The surface covered by the binder lay on the halobacterial output domain-containing protein from Haladaptatus, in a sequence that may represent a single domain of it. Helices and adjoining loops presented a patch of hydrophobic side chains, a stretch of accessible backbone and several charged groups. The binder was a 73-residue minibinder.

Target sequence: MSSEKYLKPIQVTENDTADANGVRTSYLYDISSYITQGNTCMGIVAALASRSRQSELDLPPLGRVIDAGALDRLIEQQIVGDQQNPVSVTFPYEIYLITVSGNGTALIRT

Starting binder: MKVKFTKETKNYIYEVFVEIDEPTKPAKNYLEIIREKLSKVKDIEEVELRKMLLAYAPEGVEIKVRKRRRKNN

A model of the two together, with the target as the first chain:
Amino acid sequence: MSSEKYLKPIQVTENDTADANGVRTSYLYDISSYITQGNTCMGIVAALASRSRQSELDLPPLGRVIDAGALDRLIEQQIVGDQQNPVSVTFPYEIYLITVSGNGTALIRT
Amino acid sequence: MKVKFTKETKNYIYEVFVEIDEPTKPAKNYLEIIREKLSKVKDIEEVELRKMLLAYAPEGVEIKVRKRRRKNN
Repeated sequence: MSSEKYLKPIQVTENDTADANGVRTSYLYDISSYITQGNTCMGIVAALASRSRQSELDLPPLGRVIDAGALDRLIEQQIVGDQQNPVSVTFPYEIYLITVSGNGTALIRT
Repeated sequence: MKVKFTKETKNYIYEVFVEIDEPTKPAKNYLEIIREKLSKVKDIEEVELRKMLLAYAPEGVEIKVRKRRRKNN
């Protein structure tokens, strides 16, 4: 029995299309509790750990890829403020393409 | 370059040890992130604090985190 506690995705999509990139999968996670506490990057790490079945401690730090503090501030302001046009940020991380949204979600695509 | 942060709460003392290769803008920003995150700590497990701070670490920065019980409390 694993001692790790992983998030459950709220949506999983697998598209097998004939485009140049082949099969694409996406896992959608609710990280709104992390965002409201100003810890957006921790929410992304929890989603990545859940998607990859790794310990959060084994993941390369997000801060090596993006300005993680700035990401936290940007996303936190959106979930508190204007909900009509939530901001999203997309960035690559290892084999994944990550989209975090002010609507409270992290989308992890391969 | 070595920097140490200490946060005392009612029952615990949290220590964060930071080693920086060069005092770059990302490294200086990271020190501010540590200050902000630690200012909000009341009761957190050592490993959870380490996970939180590691997520924000830029290239060229290493950290160690320690939680210990406060004396006479």

In the starting model, the binder's first helix set Ile33 against target Gly69 and Lys37 near target Asp72. Its second helix supplied Lys51, Met52, Ala55 and Tyr56, and the following loop reached target Arg64 through Ala57 and Glu59. All structures and outcomes here were computed, and none was confirmed by experiment. Each candidate was built on and compared with the best design so far, called the reference.

## Candidate 1: Ala57Met

Binder Ala57, just past the second helix, made a main-chain hydrogen bond to the backbone of target Arg64. For the Ala57Met variant, predicted affinity fell relative to the reference. No reliable bound structure emerged, so I could only infer that the longer side chain was poorly accommodated in this particular design.

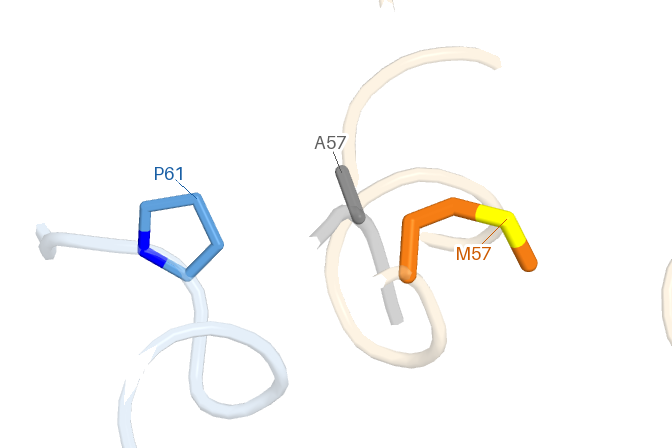
Ala57Met is shown with the old side chain in gray, the new one in orange and target Pro61 in blue. Throughout, dashed lines are the polar contacts of just the one model drawn; some don't hold up in repeat predictions, and the text doesn't count them.

## Candidate 2: Ala55Gln

Ala55, in the binder's second helix, hydrogen-bonded backbone to backbone with target Leu62 and Gly63. With Ala55Gln applied, binding was predicted to stay about flat, and the reference stood.

Glutamine kept those bonds, lay against target Met42 and Val45, and added hydrogen bonds to the backbone of target Leu59 and Leu62. Elsewhere, binder Asn29, Lys51 and Tyr56 gained interactions with target Asp67, Glu56 and Met42, respectively. There was evidently room beyond the methyl group, but the cost of burying a polar amide may have offset the gains.

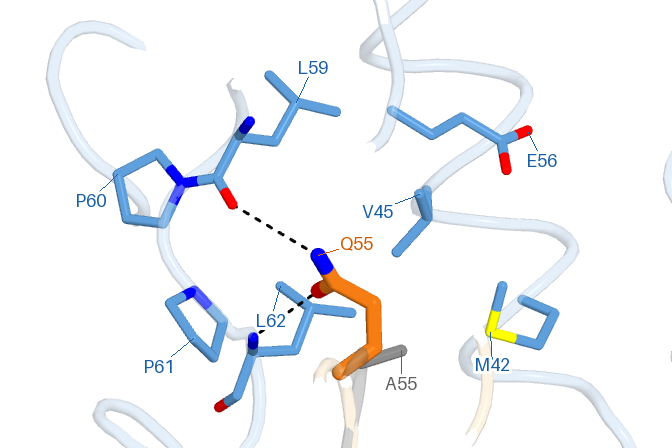
Ala55Gln is shown among target residues including Met42, Val45, Leu59 and Leu62.

## Candidate 3: Asp21Lys

Asp21Lys reversed the charge of a binder loop residue that had no persistent contact with the target. The computed verdict on binding was an improvement, and Lys21 was carried forward.

Lysine made no lasting contact either, although binder Leu54 now rested on target Leu57 and Pro61. A more positive binder might have suited the acidic groups around the site, but nothing at position 21 directly explained the gain.

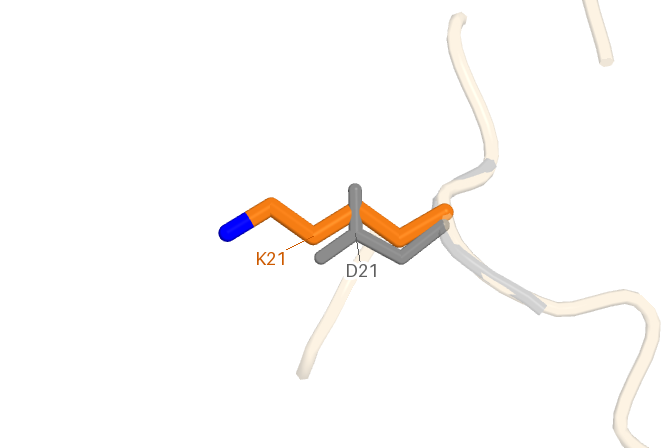
Asp21Lys is shown with no target residue near enough to draw.

## Candidate 4: Lys37Gln/Ala55Met

Binder Lys37 hydrogen-bonded to target Asn39 and the backbone of Gly38, and formed a salt bridge with Asp72. Binder Ala55 held the target backbone at Leu62 and Gly63. For Lys37Gln/Ala55Met, predicted affinity fell steeply.

The complex could not be modelled with confidence. Neutral glutamine could not have kept the salt bridge, which was a plausible cause, but methionine's share could not be separated.

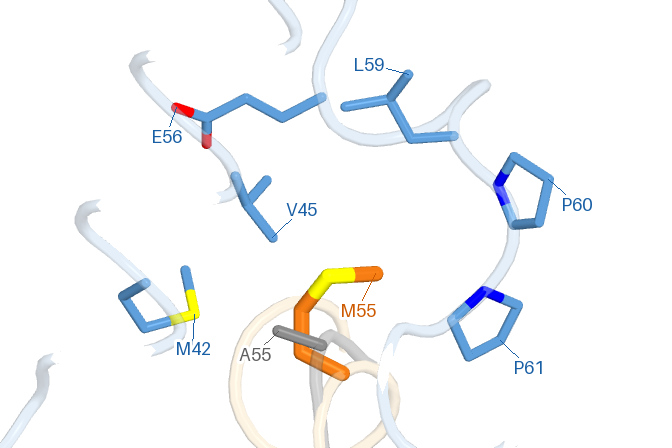
Ala55Met is shown near target Met42, Val45, Glu56 and Pro61.

## Candidate 5: Ala57Met

Ala57Met came up again, now alongside Lys21, replacing the alanine that bonded to the main chain of target Arg64. With this replacement, modelled binding went down sharply. The binder again had no dependable placement, and the charge reversal had apparently done nothing to help methionine fit.

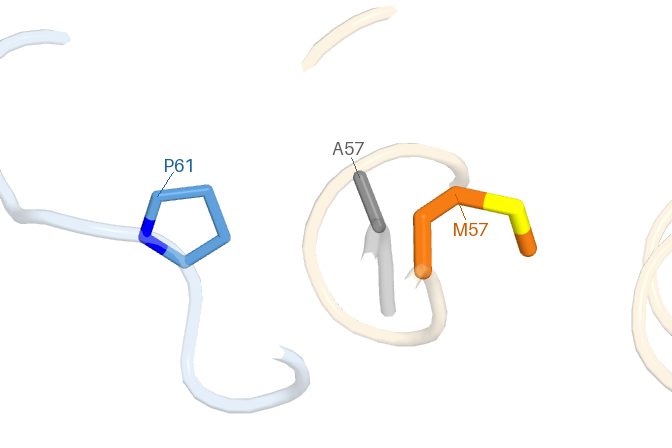
Ala57Met is shown beside target Pro61.

## Candidate 6: Ala55Tyr/Ala57Thr

This pair enlarged the binder alanines that met the target backbone, Ala55 at Leu62 and Gly63, and Ala57 at Arg64. The predicted verdict was much worse binding.

There was no trustworthy structure to inspect. An aromatic ring may have exceeded the space at 55, or branched threonine may have strained the loop, since main-chain pairing requires a close approach.

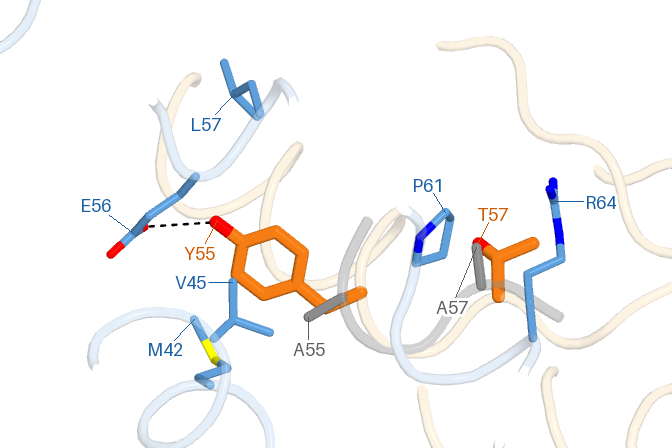
Ala55Tyr/Ala57Thr is shown with target residues including Met42, Val45, Pro61 and Arg64.

## Candidate 7: Tyr56Thr

Binder Tyr56 nestled against target Cys41, Ala68 and Asp72, and hydrogen-bonded to that aspartate. For Tyr56Thr, computed affinity dropped far below the reference.

The binding mode became uncertain. Threonine retained a hydroxyl, but probably lacked both the reach to deliver it to the aspartate and the broad packing surface of the ring.

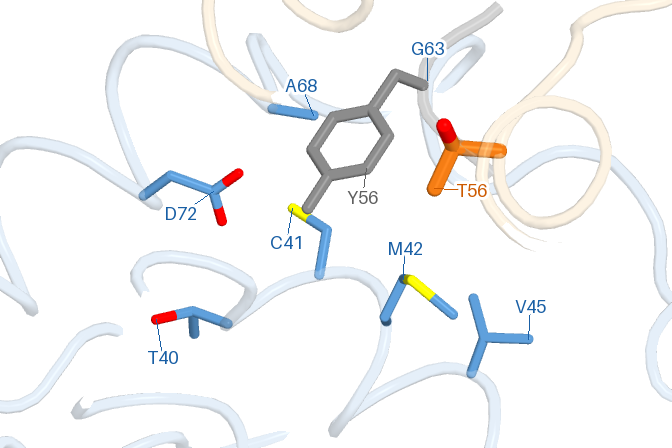
Tyr56Thr is shown with target Cys41, Met42, Ala68 and Asp72 among its neighbours.

## Candidate 8: Lys51Asn

In the reference, binder Lys51 lay along target Glu56 and Leu57 and formed a salt bridge with target Glu4. Once Lys51Asn was applied, binding was predicted to go down a long way.

No convincing complex was obtained. Lysine offers a long aliphatic stem and a charged tip, and short, neutral asparagine presumably substituted for neither.

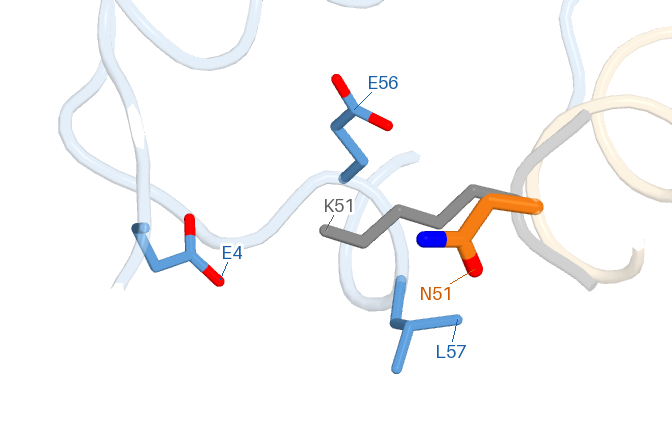
Lys51Asn is shown with target Glu4, Glu56 and Leu57.

## Candidate 9: Val47Ile/Tyr56Gln

Both replacements fell in the binder's second helix, where Val47 touched target Leu57 and Tyr56 engaged target Cys41, Ala68 and Asp72. The verdict was a large loss of predicted binding.

The new contacts could not be read reliably. I suspected the loss of the aromatic ring more than the conservative change at 47, although this pair did not isolate it.

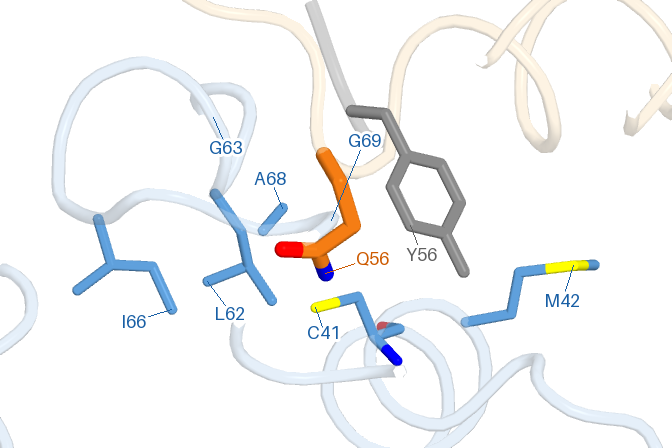
Tyr56Gln, laid onto the earlier design's pose, is shown near target Cys41, Met42, Ala68 and Gly69.

## Candidate 10: Leu54Glu/Ala57Leu

Leu54, in the binder's second helix, covered target Leu57 and Pro61, while binder Ala57 paired with the backbone of target Arg64. For Leu54Glu/Ala57Leu, expected affinity fell heavily.

The model found no secure arrangement. A carboxylate would have been costly against those nonpolar side chains, and the added bulk in the loop may also have contributed.

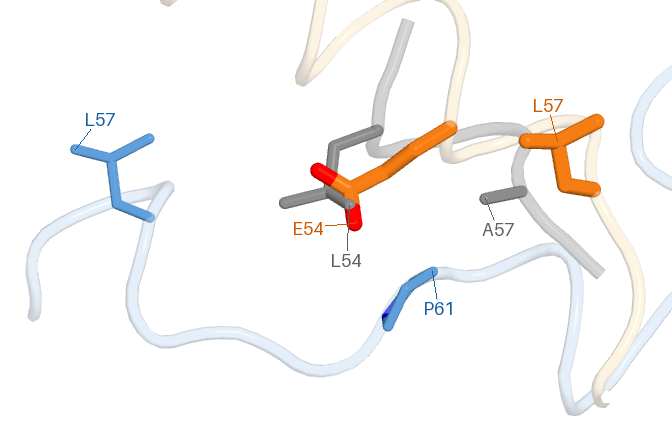
Leu54Glu/Ala57Leu is shown with target Leu57 and Pro61.

## Candidate 11: Ala57Ser

Ala57Ser added only a hydroxyl to the binder residue that bonded to the backbone of target Arg64. With it in place, predicted binding stayed roughly flat, and the reference kept alanine.

Serine merely grazed target Pro61, Gly63 and Arg64, and binder Leu54 lost touch with target Leu57. The main-chain bond at 57 was no longer seen, which suggested that it was dispensable.

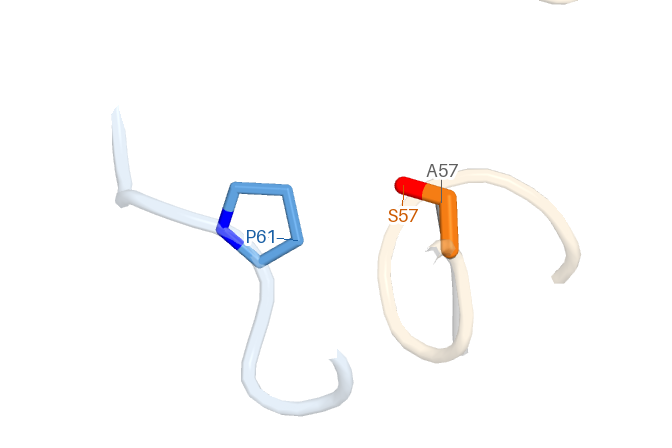
Ala57Ser is shown next to target Pro61.

## Candidate 12: Lys51Gln/Ala57Phe

This candidate replaced binder Lys51, which engaged target Glu4, Glu56 and Leu57, and binder Ala57, the backbone partner of target Arg64. By the computed verdict, binding worsened.

Gln51 leaned on target Leu57 and hydrogen-bonded to its backbone, while Phe57 only brushed target Pro61. The binder shifted, gaining contacts with target Gln37, Val45 and Leu62. However, its Arg50 and Leu54 left target Leu57, and its Ala55 lost the backbone bond to target Leu62. The missing charge and the displaced helix could each have contributed.

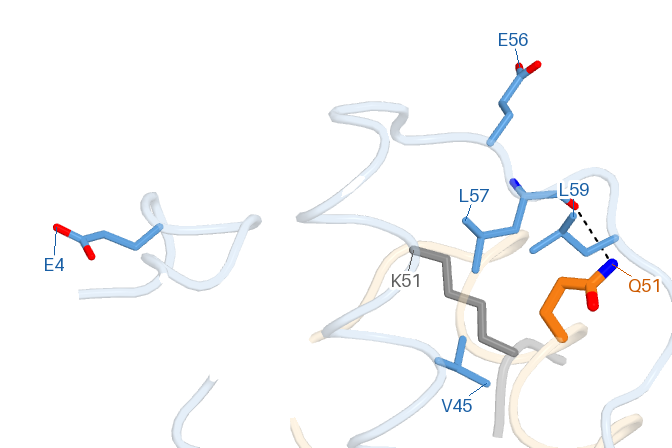
Lys51Gln is shown with target Glu4, Val45, Glu56, Leu57 and Leu59.

## Candidate 13: Arg50Phe/Leu54Pro

Arg50 and Leu54, a turn apart on the binder's second helix, both rested on target Leu57, with Leu54 also reaching target Pro61. For Arg50Phe/Leu54Pro, modelled affinity fell.

Phe50 scarcely met target Leu57, and Pro54 only skimmed target Pro61. Binder Lys51 switched its salt bridge from target Glu4 to Glu56, and binder Lys37 lost its bonds to target Gly38 and Asp72. Proline, which lacks an amide hydrogen, may have distorted the helix, though the phenylalanine could not be cleared of a part.

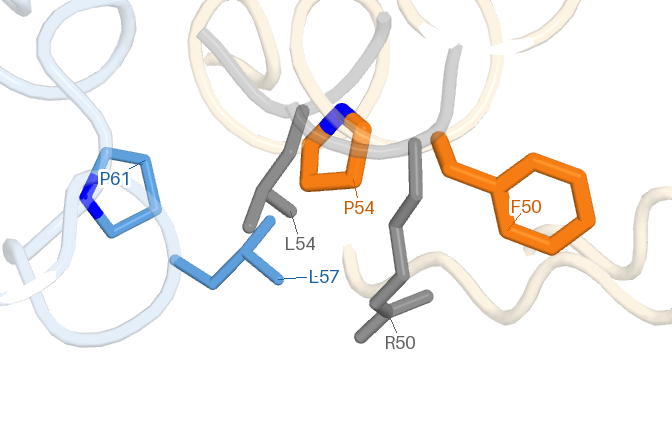
Arg50Phe/Leu54Pro is shown beside target Leu57 and Pro61.

## Candidate 14: Val47Glu

Binder Val47 made a nonpolar contact with target Leu57. When Val47Glu was applied, computed binding went down.

Glutamate still touched that leucine but brought its negative charge close to target Glu4. Binder Leu54 came away from target Leu57 and Pro61, although binder Ile33 regained contact with target Gly69. Charge repulsion and looser packing along the second helix seemed the likely costs.

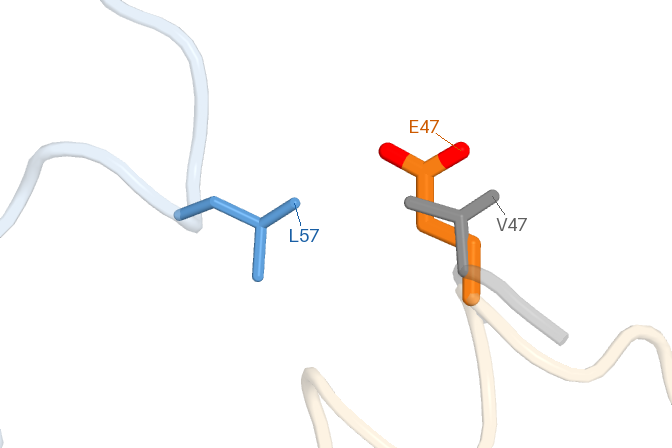
Val47Glu is shown with target Leu57.

## Candidate 15: Tyr56Phe/Glu59Leu

Binder Tyr56 combined ring packing with a hydrogen bond to target Asp72, and binder Glu59 formed a salt bridge from the loop to target Arg64. The predicted verdict for Tyr56Phe/Glu59Leu was far weaker binding.

No well-defined complex remained. Keeping the ring was not enough here, perhaps because phenylalanine lacked the hydroxyl, leucine lacked the charge, or both.

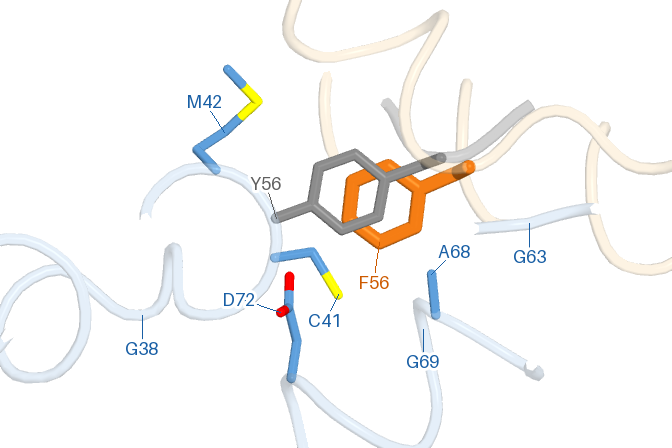
Tyr56Phe is shown among target residues including Cys41, Met42, Ala68 and Asp72.

## Candidate 16: Val47Met/Tyr56Leu

Binder Val47 sat against target Leu57, and binder Tyr56 against target Cys41, Ala68 and Asp72. For Val47Met/Tyr56Leu, predicted affinity fell drastically.

The binder could not be placed with any certainty. Methionine's effect was unknown, but every candidate lacking Tyr56 had fared very poorly, suggesting that this site needed more than a hydrophobic side chain.

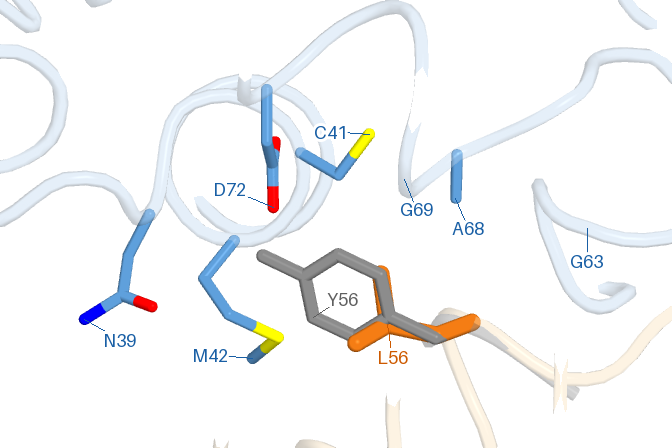
Tyr56Leu is shown near target Cys41, Met42, Ala68 and Asp72.

## Candidate 17: Ala55Val

Binder Ala55 still contributed through its main-chain bonds to target Leu62 and Gly63. With Ala55Val applied, binding was predicted to go up greatly, and Val55 joined Lys21 in the reference.

Valine preserved those bonds and fitted against target Cys41, Met42 and Val45, although binder Leu54 lost its contacts with target Leu57 and Pro61. Glutamine had reached much the same patch without benefit. Valine probably did better because it filled the hydrophobic space compactly, with no polar group to strip of water.

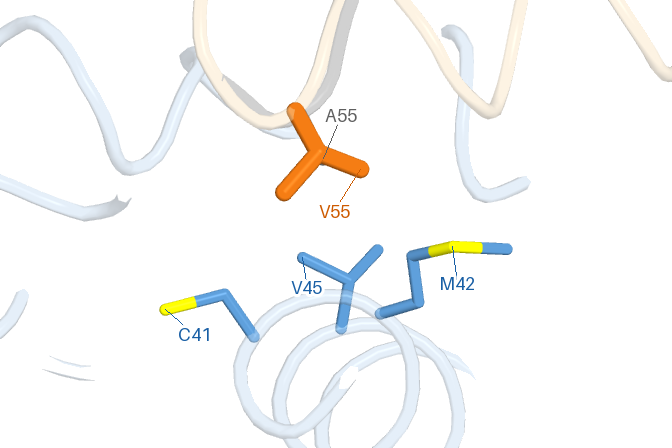
Ala55Val is shown with target Cys41, Met42 and Val45.

## Candidate 18: Val47Ile/Ala57Met

In the new reference, binder Val47 only just reached target Leu57, and binder Ala57 kept its backbone bond to target Arg64. The computed verdict for Val47Ile/Ala57Met was improved binding, and both replacements were carried forward.

Ile47 settled onto target Leu57, and Met57 exchanged the backbone bond for packing against target Pro61. Binder Leu54 recovered its contacts with both, while binder Lys51 moved its salt bridge from target Glu4 to Glu56.

Ala57Met alone had twice lowered predicted binding, so its surroundings seemed to matter. Val55 or Ile47 may have seated the helix in a way that suited methionine, or isoleucine may have supplied the gain by itself.

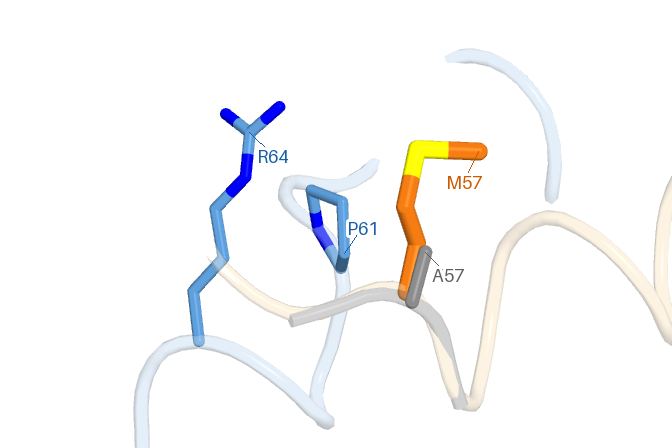
Ala57Met is shown with target Pro61 and Arg64.

## Candidate 19: Lys37Glu

Binder Lys37 tied the first helix to target Gly38, Asn39 and Asp72. For Lys37Glu, predicted affinity fell far below the reference.

Glutamate found no stable partner, and packing was lost between binder Ile33, Lys51 and Leu54 and target Gly69, Glu56 and Leu57, respectively. Binder Tyr56 gained contact with target Gly69, and binder Glu62 a salt bridge with target Arg64, without making up the difference. A carboxylate could not donate lysine's hydrogen bonds and was probably repelled by the aspartate.

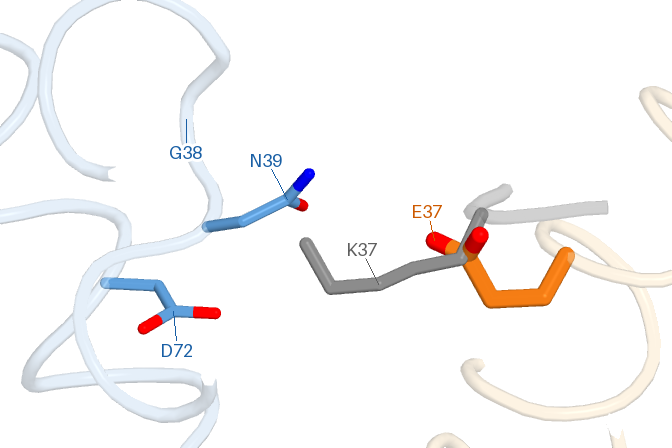
Lys37Glu is shown with target Gly38, Asn39 and Asp72.

## The final design and what the target favored

The best design was candidate 18, which carried Asp21Lys/Val47Ile/Ala55Val/Ala57Met. It had a confidently modelled interface and was predicted to bind far better than the start.

Final binder: MKVKFTKETKNYIYEVFVEIKEPTKPAKNYLEIIREKLSKVKDIEEIELRKMLLVYMPEGVEIKVRKRRRKNN

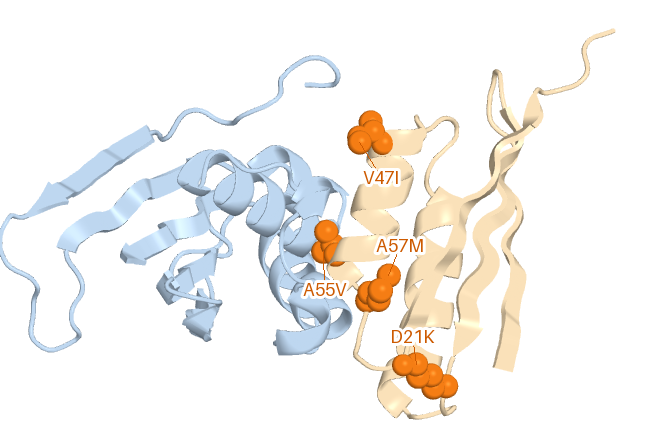
The final complex is shown with the target in pale blue, the binder in pale orange and the side chains that differ from the start as orange spheres.

At the centre of the interface, the predictions favored a compact hydrophobic residue at binder position 55, with valine contacting target Cys41, Met42 and Val45 while its backbone paired with target Leu62 and Gly63. They favored tyrosine at 56 and lysine at 37, both engaging target Asp72, and a long, positive side chain at 51 near target Glu4 and Glu56.

Around that centre, nonpolar residues at binder positions 47 and 54 suited the target's Leu57 and Pro61 surface. Binder position 57 accepted alanine or serine, whereas methionine appeared in an improved design only together with Ile47 and Val55. Binder Ile33, Met52 and Glu59 touched target Gly69, Met42 and Arg64, respectively, but their individual contributions went untested, and Lys21 helped without a direct contact.

The predictions argued against acidic residues at binder positions 37 and 47, a short neutral residue at 51, and giving up Tyr56. Glutamate or proline at 54 and bulky residues at 55 also looked unfavorable, although that evidence came only from paired replacements.